The target is a polymerase beta nucleotidyltransferase domain-containing protein from Bacteroidota: MKELRLDIKPRAHITRYVFGSAVYSDTPSDIDVAIIYDRQYVSVEDAIAYRRALVNEMRVLNSMMIDAILLSMEEEMEMAFLENAKYLAF

The starting binder is a nanobody, numbered sequentially along its chain: QVQLQESGGGLVQAGGSLRLSCAASGNINRNYVMGWYRQAPGKEREFVASISWRGIALYADSVKGRFTISRDNAKNTVYLQMNSLKPEDTAVYYCAVGTPSSRYDPDGEAYWGQGTQVTVSS

In silico complex, binder last:
């Protein structure tokens, strides 16, 4: 798995995961990230701002393209986006 | 391919209401979220509202309680009912259809309408 560099800390009620080729490879071509938040505690605007900041920092620090999805917990339950994917919290 | 047809913008006095519609043609499945963004002069395009296939609606704090998003999956159409309009709501409103990754990335694979002007006079 590729070592990911970032300074942005985990935030209460937001969980972030890496998935895709970065889980299996030390040299992936891009980094796939999933950000899941609890809309009872995190507004949509705050979640969007958190995603933007995370993507911008990771892109600079890792010199790589970052593909980030952002879903509320309810949207993830509907879509089951991570259910069939190997992922790691970071 | 998805093509978007917007309607419903215009000029309205503060306190008034407008209803925006956006009909999508092409293949839209349960992975697509439909929504609305807006851009005022000199500002970045900002999120207004979105609605998932099964009806999970999200709203920007600035519009919560005043705007209602809905969708008709049989018609592939999303609606934005805008009530209690304020001059601060003046902007070009864009319909957007995309996946969870594309809907927040201006260079992503989201589909966008041409925009419809909403002007709220005081």

Every structure and effect here is a computed prediction, with no assay behind it.

After R30M and S101T, does binding go up, down or stay flat? Down, in the prediction. The binder's R30, in CDR1, only grazes target E78, while S101, in CDR3, rests against target strand residue I69. The mutant has no reliable placement on the target, and neither replacement can be singled out.

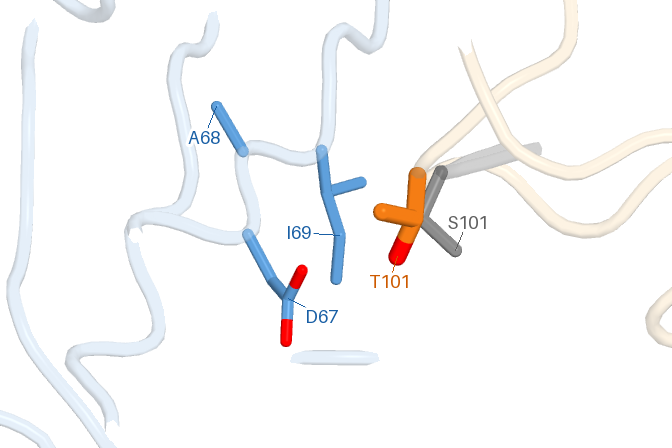
S101T near target D67, A68 and I69, with the old side chain gray, the new one orange and target residues blue. Throughout, dashed lines are the polar contacts of just the one model drawn; the text goes by what most predictions agree on, which may be fewer bonds.

Does a mutant with R30Y, I56L and A57I retain, exceed or fall short of the parent sequence's binding? It is predicted to fall short. In CDR2, I56 lies against target helix residues E74, E75 and E78, and the backbone of A57 hydrogen-bonds to target R39. Reshaping both could disturb that fit, but the new pose is too uncertain to tell.

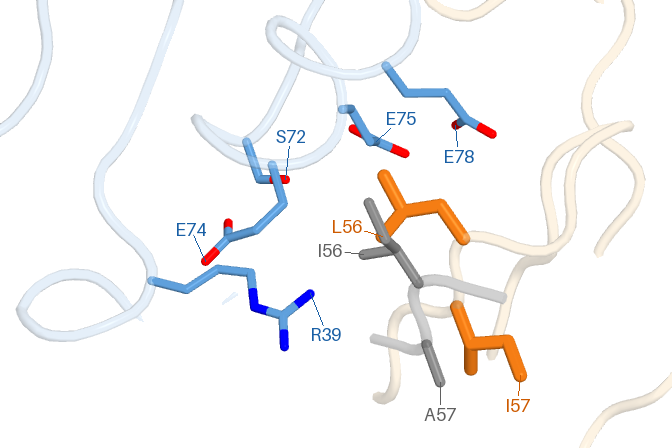
I56L and A57I near target R39, E74, E75 and E78.

Will S101F improve, impair or maintain binding? It likely impairs it. A large aromatic ring replaces the small serine beside target I69, and no convincing complex emerges to explain the loss in this background.

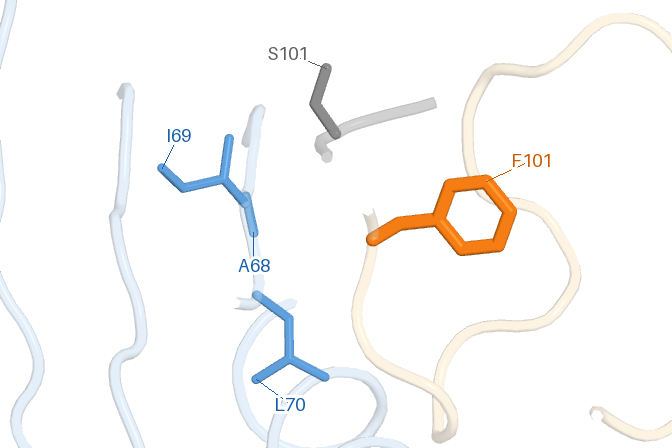
S101F, laid onto the parent pose, near target A68, I69 and L70.

Which binds more tightly, the S101V and Y104E mutant or the parent sequence? The parent sequence, by prediction. In CDR3, Y104 packs against target I48, R51 and L70. Putting a charge on that largely nonpolar surface may be costly, though valine at 101 could contribute and the pose is unresolved.

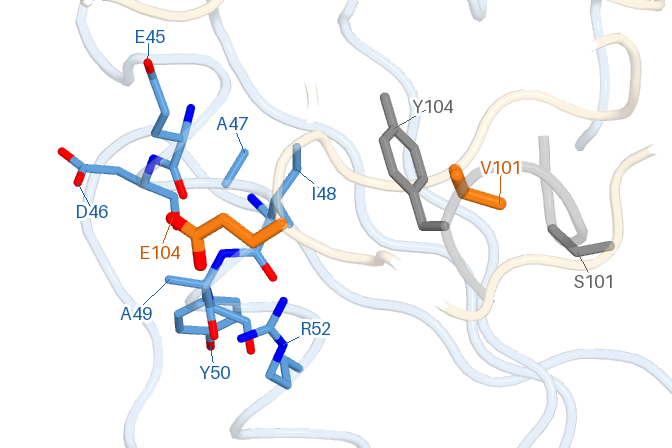
Y104E and S101V, laid onto the parent pose, with target residues including I48 and R52.

True or false: R54G would boost affinity? True, predicted affinity rises. This CDR2 arginine packs on target E78 and hydrogen-bonds to it through the backbone. Glycine keeps that bond, although binder I56 loses its own packing on E78. The backbone seems to be what matters, and glycine may let the loop settle more comfortably. R54G joins the parent sequence.

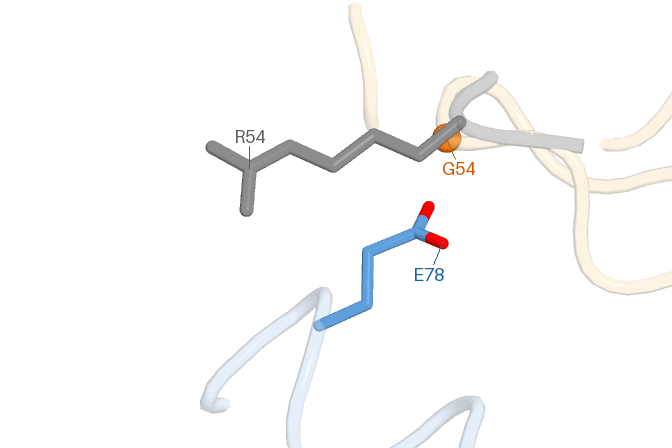
R54G beside target E78.

Does L58Y leave binding intact? No, predicted binding drops sharply. L58, in CDR2, sits against target R39 and V44. The tyrosine mutant finds no dependable pose, which suggests that a longer, rigid ring fits this spot poorly.

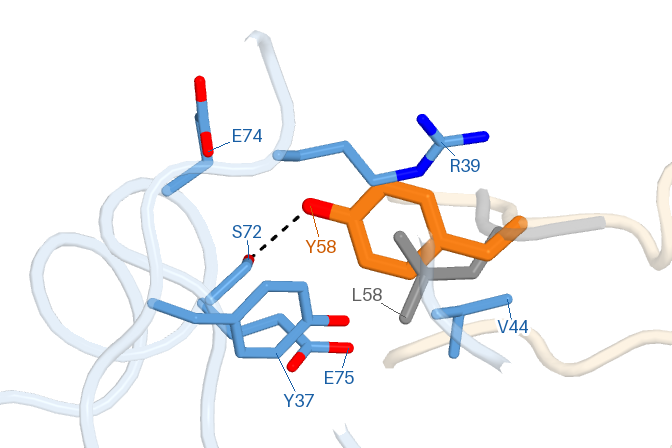
L58Y near target Y37, R39 and V44.

Up, down or flat with I56T, T99N and S101F? Far down, as modelled. In the parent sequence, I56 packs on target E74 and E75, the S101 backbone now hydrogen-bonds to target R51, and T99 in CDR3 makes no lasting contact. The mutant cannot be placed reliably, so the cause stays open.

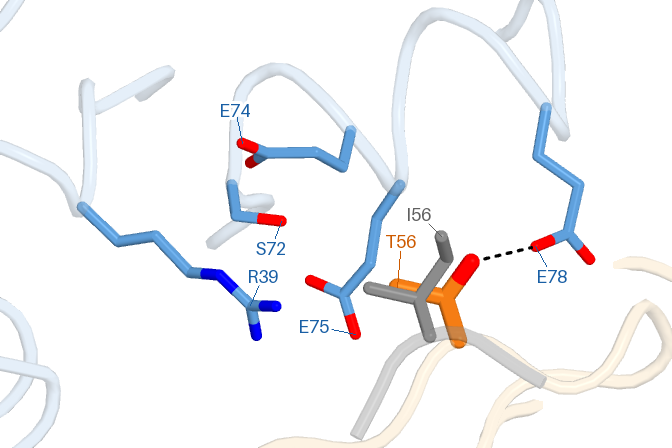
I56T near target E74, E75 and E78.

Can I56L with L58V match or exceed the parent sequence? It is predicted to fall far short. Both replacements stay hydrophobic but change shape, at 56 against target E74 and E75 and at 58 against target R39 and V44. With no clear pose, the inference is only that hydrophobicity is not enough here.

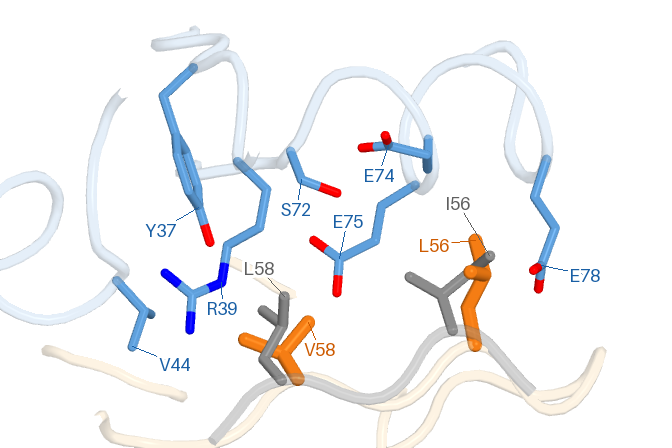
I56L and L58V near target R39, V44, E74 and E75.

Are G54A, R103D and Y104F together likely to improve, impair or maintain binding? They likely impair it severely. R103, in CDR3, forms a salt bridge with target E75 and a hydrogen bond to the target's L70 backbone. Aspartate could repel E75. However, the mutant also adds a methyl at 54 and removes the hydroxyl at 104, and its uncertain pose cannot separate these effects.

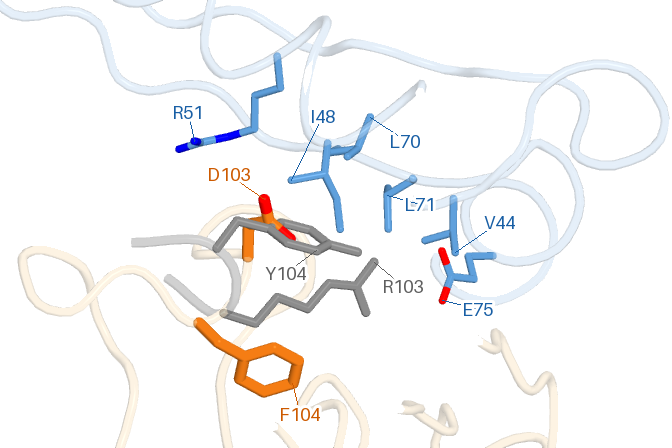
R103D and Y104F, laid onto the parent pose, near target I48, L70 and E75.

Which is the tighter binder, the parent sequence or its S52R and P100H mutant? The parent sequence, by a wide predicted margin. S52 in CDR2 hydrogen-bonds to target E78, and P100 in CDR3 nestles against target I69, L71 and M79. Larger polar side chains might crowd either site, and no credible complex results.

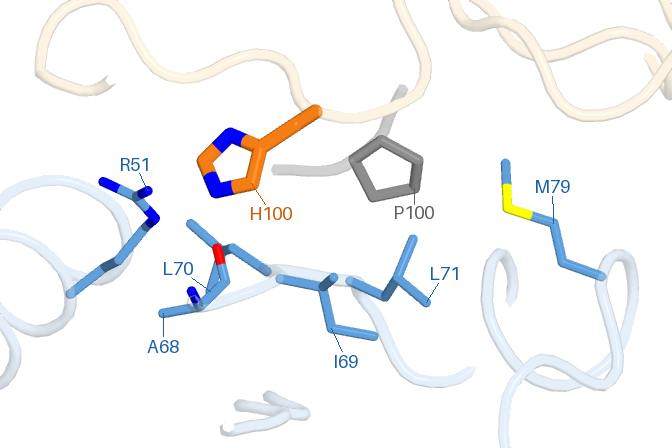
P100H, laid onto the parent pose, near target I69, L71 and M79.

True or false: G54L, I56S and P100S would raise affinity? False, computed affinity plunges. The serines remove nonpolar bulk facing target E74 and E75 and the I69, L71 and M79 patch, while leucine restores a side chain near target E78. Losing proline may also loosen CDR3, but no trustworthy pose confirms this.

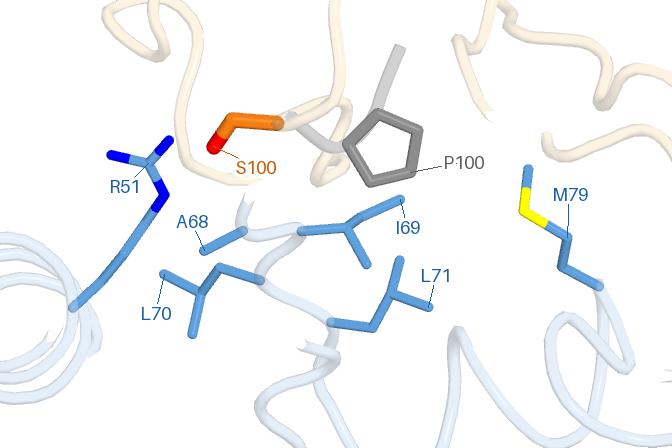
P100S near target I69, L71 and M79.

Does binding survive E109D? Yes, it is predicted to be essentially untouched. Neither acid at this CDR3 position keeps contact with the target, so shortening it plausibly matters little. The parent sequence keeps E109.

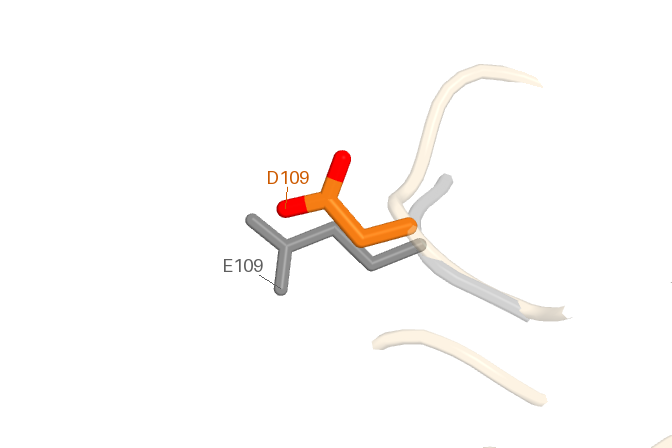
E109D, with no target residue close enough to draw.

Does W53R send binding up, down or neither? Neither, the prediction is about flat. The CDR2 tryptophan only brushes target E78, whereas arginine makes a backbone hydrogen bond to it. Binder N31 gains packing on target M79, and Y104 a hydrogen bond to the target's L70 backbone. Meanwhile binder F47, P100 and S101 lose contacts with target I48, I69 and R51, respectively. These changes seem to cancel, and W53 stays.

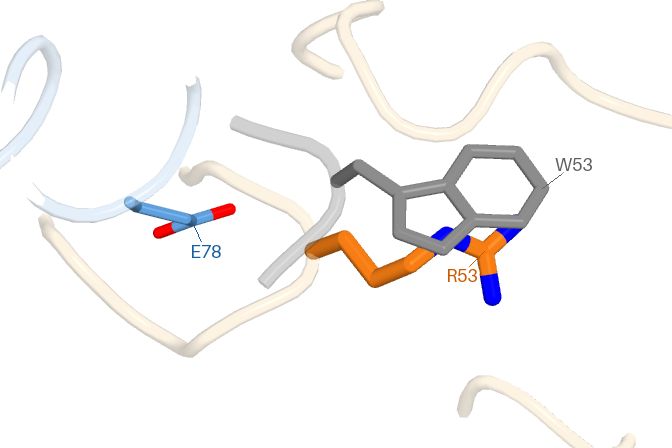
W53R beside target E78.

Does the L58K and Y104N mutant keep, beat or trail the parent sequence's binding? It trails far behind in the prediction, with no settled pose. Position 58 faces target R39 and V44, where lysine would bring like charges together. Position 104 faces target I48 and L70, which asparagine would cover poorly. Either could explain the loss.

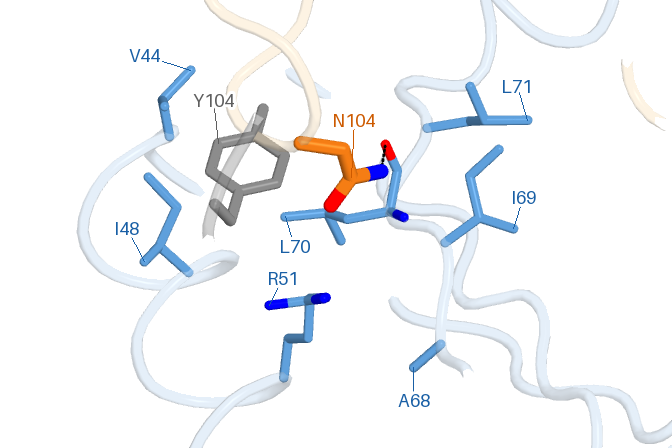
Y104N near target I48, R51 and L70.

Should S52K improve, impair or maintain binding? It is expected to impair it badly. Lysine looks like a natural partner for target E78, yet the mutant has no reliable docking position. Serine's short hydrogen bond probably suits a space too tight for a long side chain, consistent with the earlier S52R mutant.

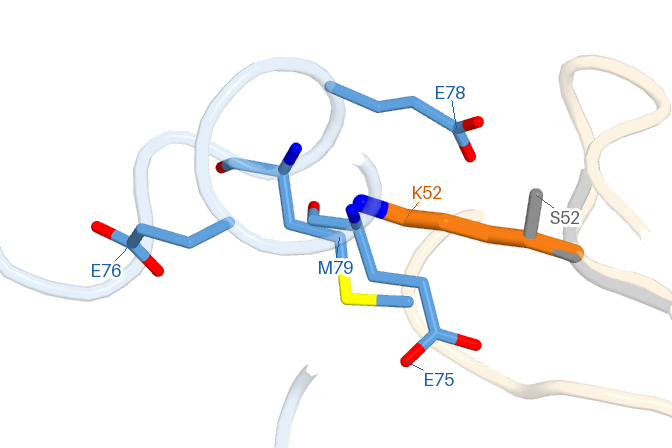
S52K, laid onto the parent pose, near target E75, E78 and M79.

Which binds better, the mutant carrying V33I, I56T and S101F or the parent sequence? The mutant, according to the prediction. In place of serine's backbone bond to target R51, F101 packs against target F19, D67, A68, I69 and F81, a mostly nonpolar surface suited to a ring. T56 keeps the packing on target E74 and E75 and adds backbone and side-chain hydrogen bonds to E78. In CDR1, I33 lightly touches target E75 as well as M79. Binder L58 gains packing on target E75, while framework D61 loses its backbone bond to target E45.

I56T and S101F fared far worse alongside T99N, so their value appears to depend on context, and no single replacement earns the credit. All three are carried forward.

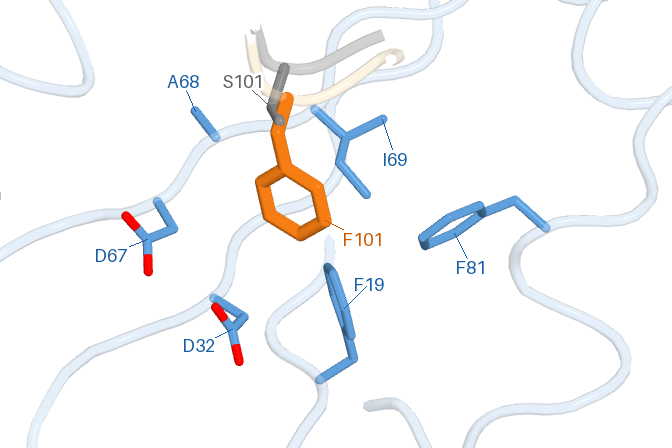
S101F near target F19, D67, A68, I69 and F81.

True or false: S52R with G54I would strengthen binding? False, predicted affinity falls steeply. Both positions hydrogen-bond to target E78 in the parent sequence, and the mutant has no convincing pose. Crowding at 52 would fit the other mutants there, though isoleucine may also constrain the backbone at 54.

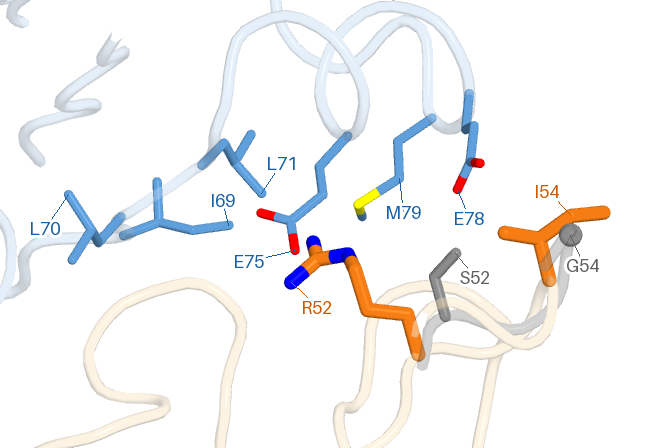
S52R and G54I near target E75, E78 and M79.

Do T99N and R103F leave binding intact? Yes, and they are predicted to improve it. R103's salt bridge to target E75 and bond to the target's L70 backbone disappear, and neither new residue makes a lasting contact. Instead, binder P100 gains a backbone-to-backbone hydrogen bond with target L70, N31 packs on target F81, and D61 regains its bond to target E45. The benefit may be indirect, through a better-seated CDR3. Both replacements are kept.

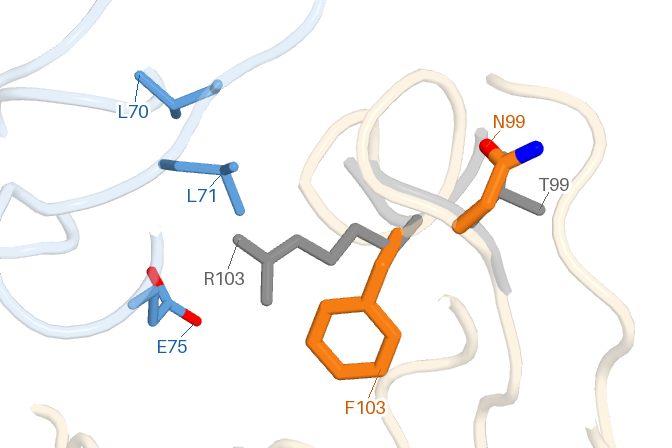
R103F and T99N near target L70, L71 and E75.

The best design carries V33I, R54G, I56T, T99N, S101F and R103F. It has a confidently modelled interface and is predicted to bind far better than the start: QVQLQESGGGLVQAGGSLRLSCAASGNINRNYIMGWYRQAPGKEREFVASISWGGTALYADSVKGRFTISRDNAKNTVYLQMNSLKPEDTAVYYCAVGNPFSFYDPDGEAYWGQGTQVTVSS

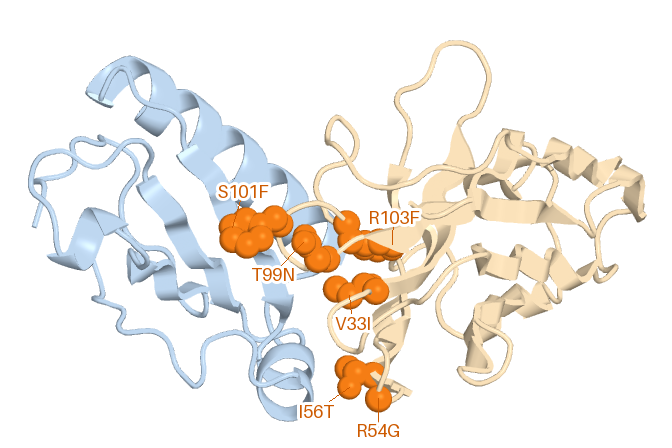
The final complex, with the target pale blue, the binder pale orange and the changed side chains as orange spheres.

For this target, the predictions favor compact hydrogen-bonding partners around its E78: serine at binder position 52, threonine at 56 and the backbone of glycine at 54. They favor leucine at 58, against target R39 and V44. In CDR3, they favor ring-shaped side chains over the target's nonpolar surface: P100 on I69, L71 and M79, F101 on F19, I69 and F81, and Y104 on I48 and L70. F101 pays off only in combination with other replacements.

Binder acids complete the modelled interface, with E44 and D107 pairing with target R52 and D105 with target R51, although these were never varied. The salt bridge from binder position 103 appears dispensable, and the replacements tried at 53 and 109 matter little.

The clearest things to avoid are a long basic side chain at 52 and tyrosine at 58. Replacing P100 or Y104, or putting an acid at 103, also looks unfavorable, though those changes were only tried alongside others.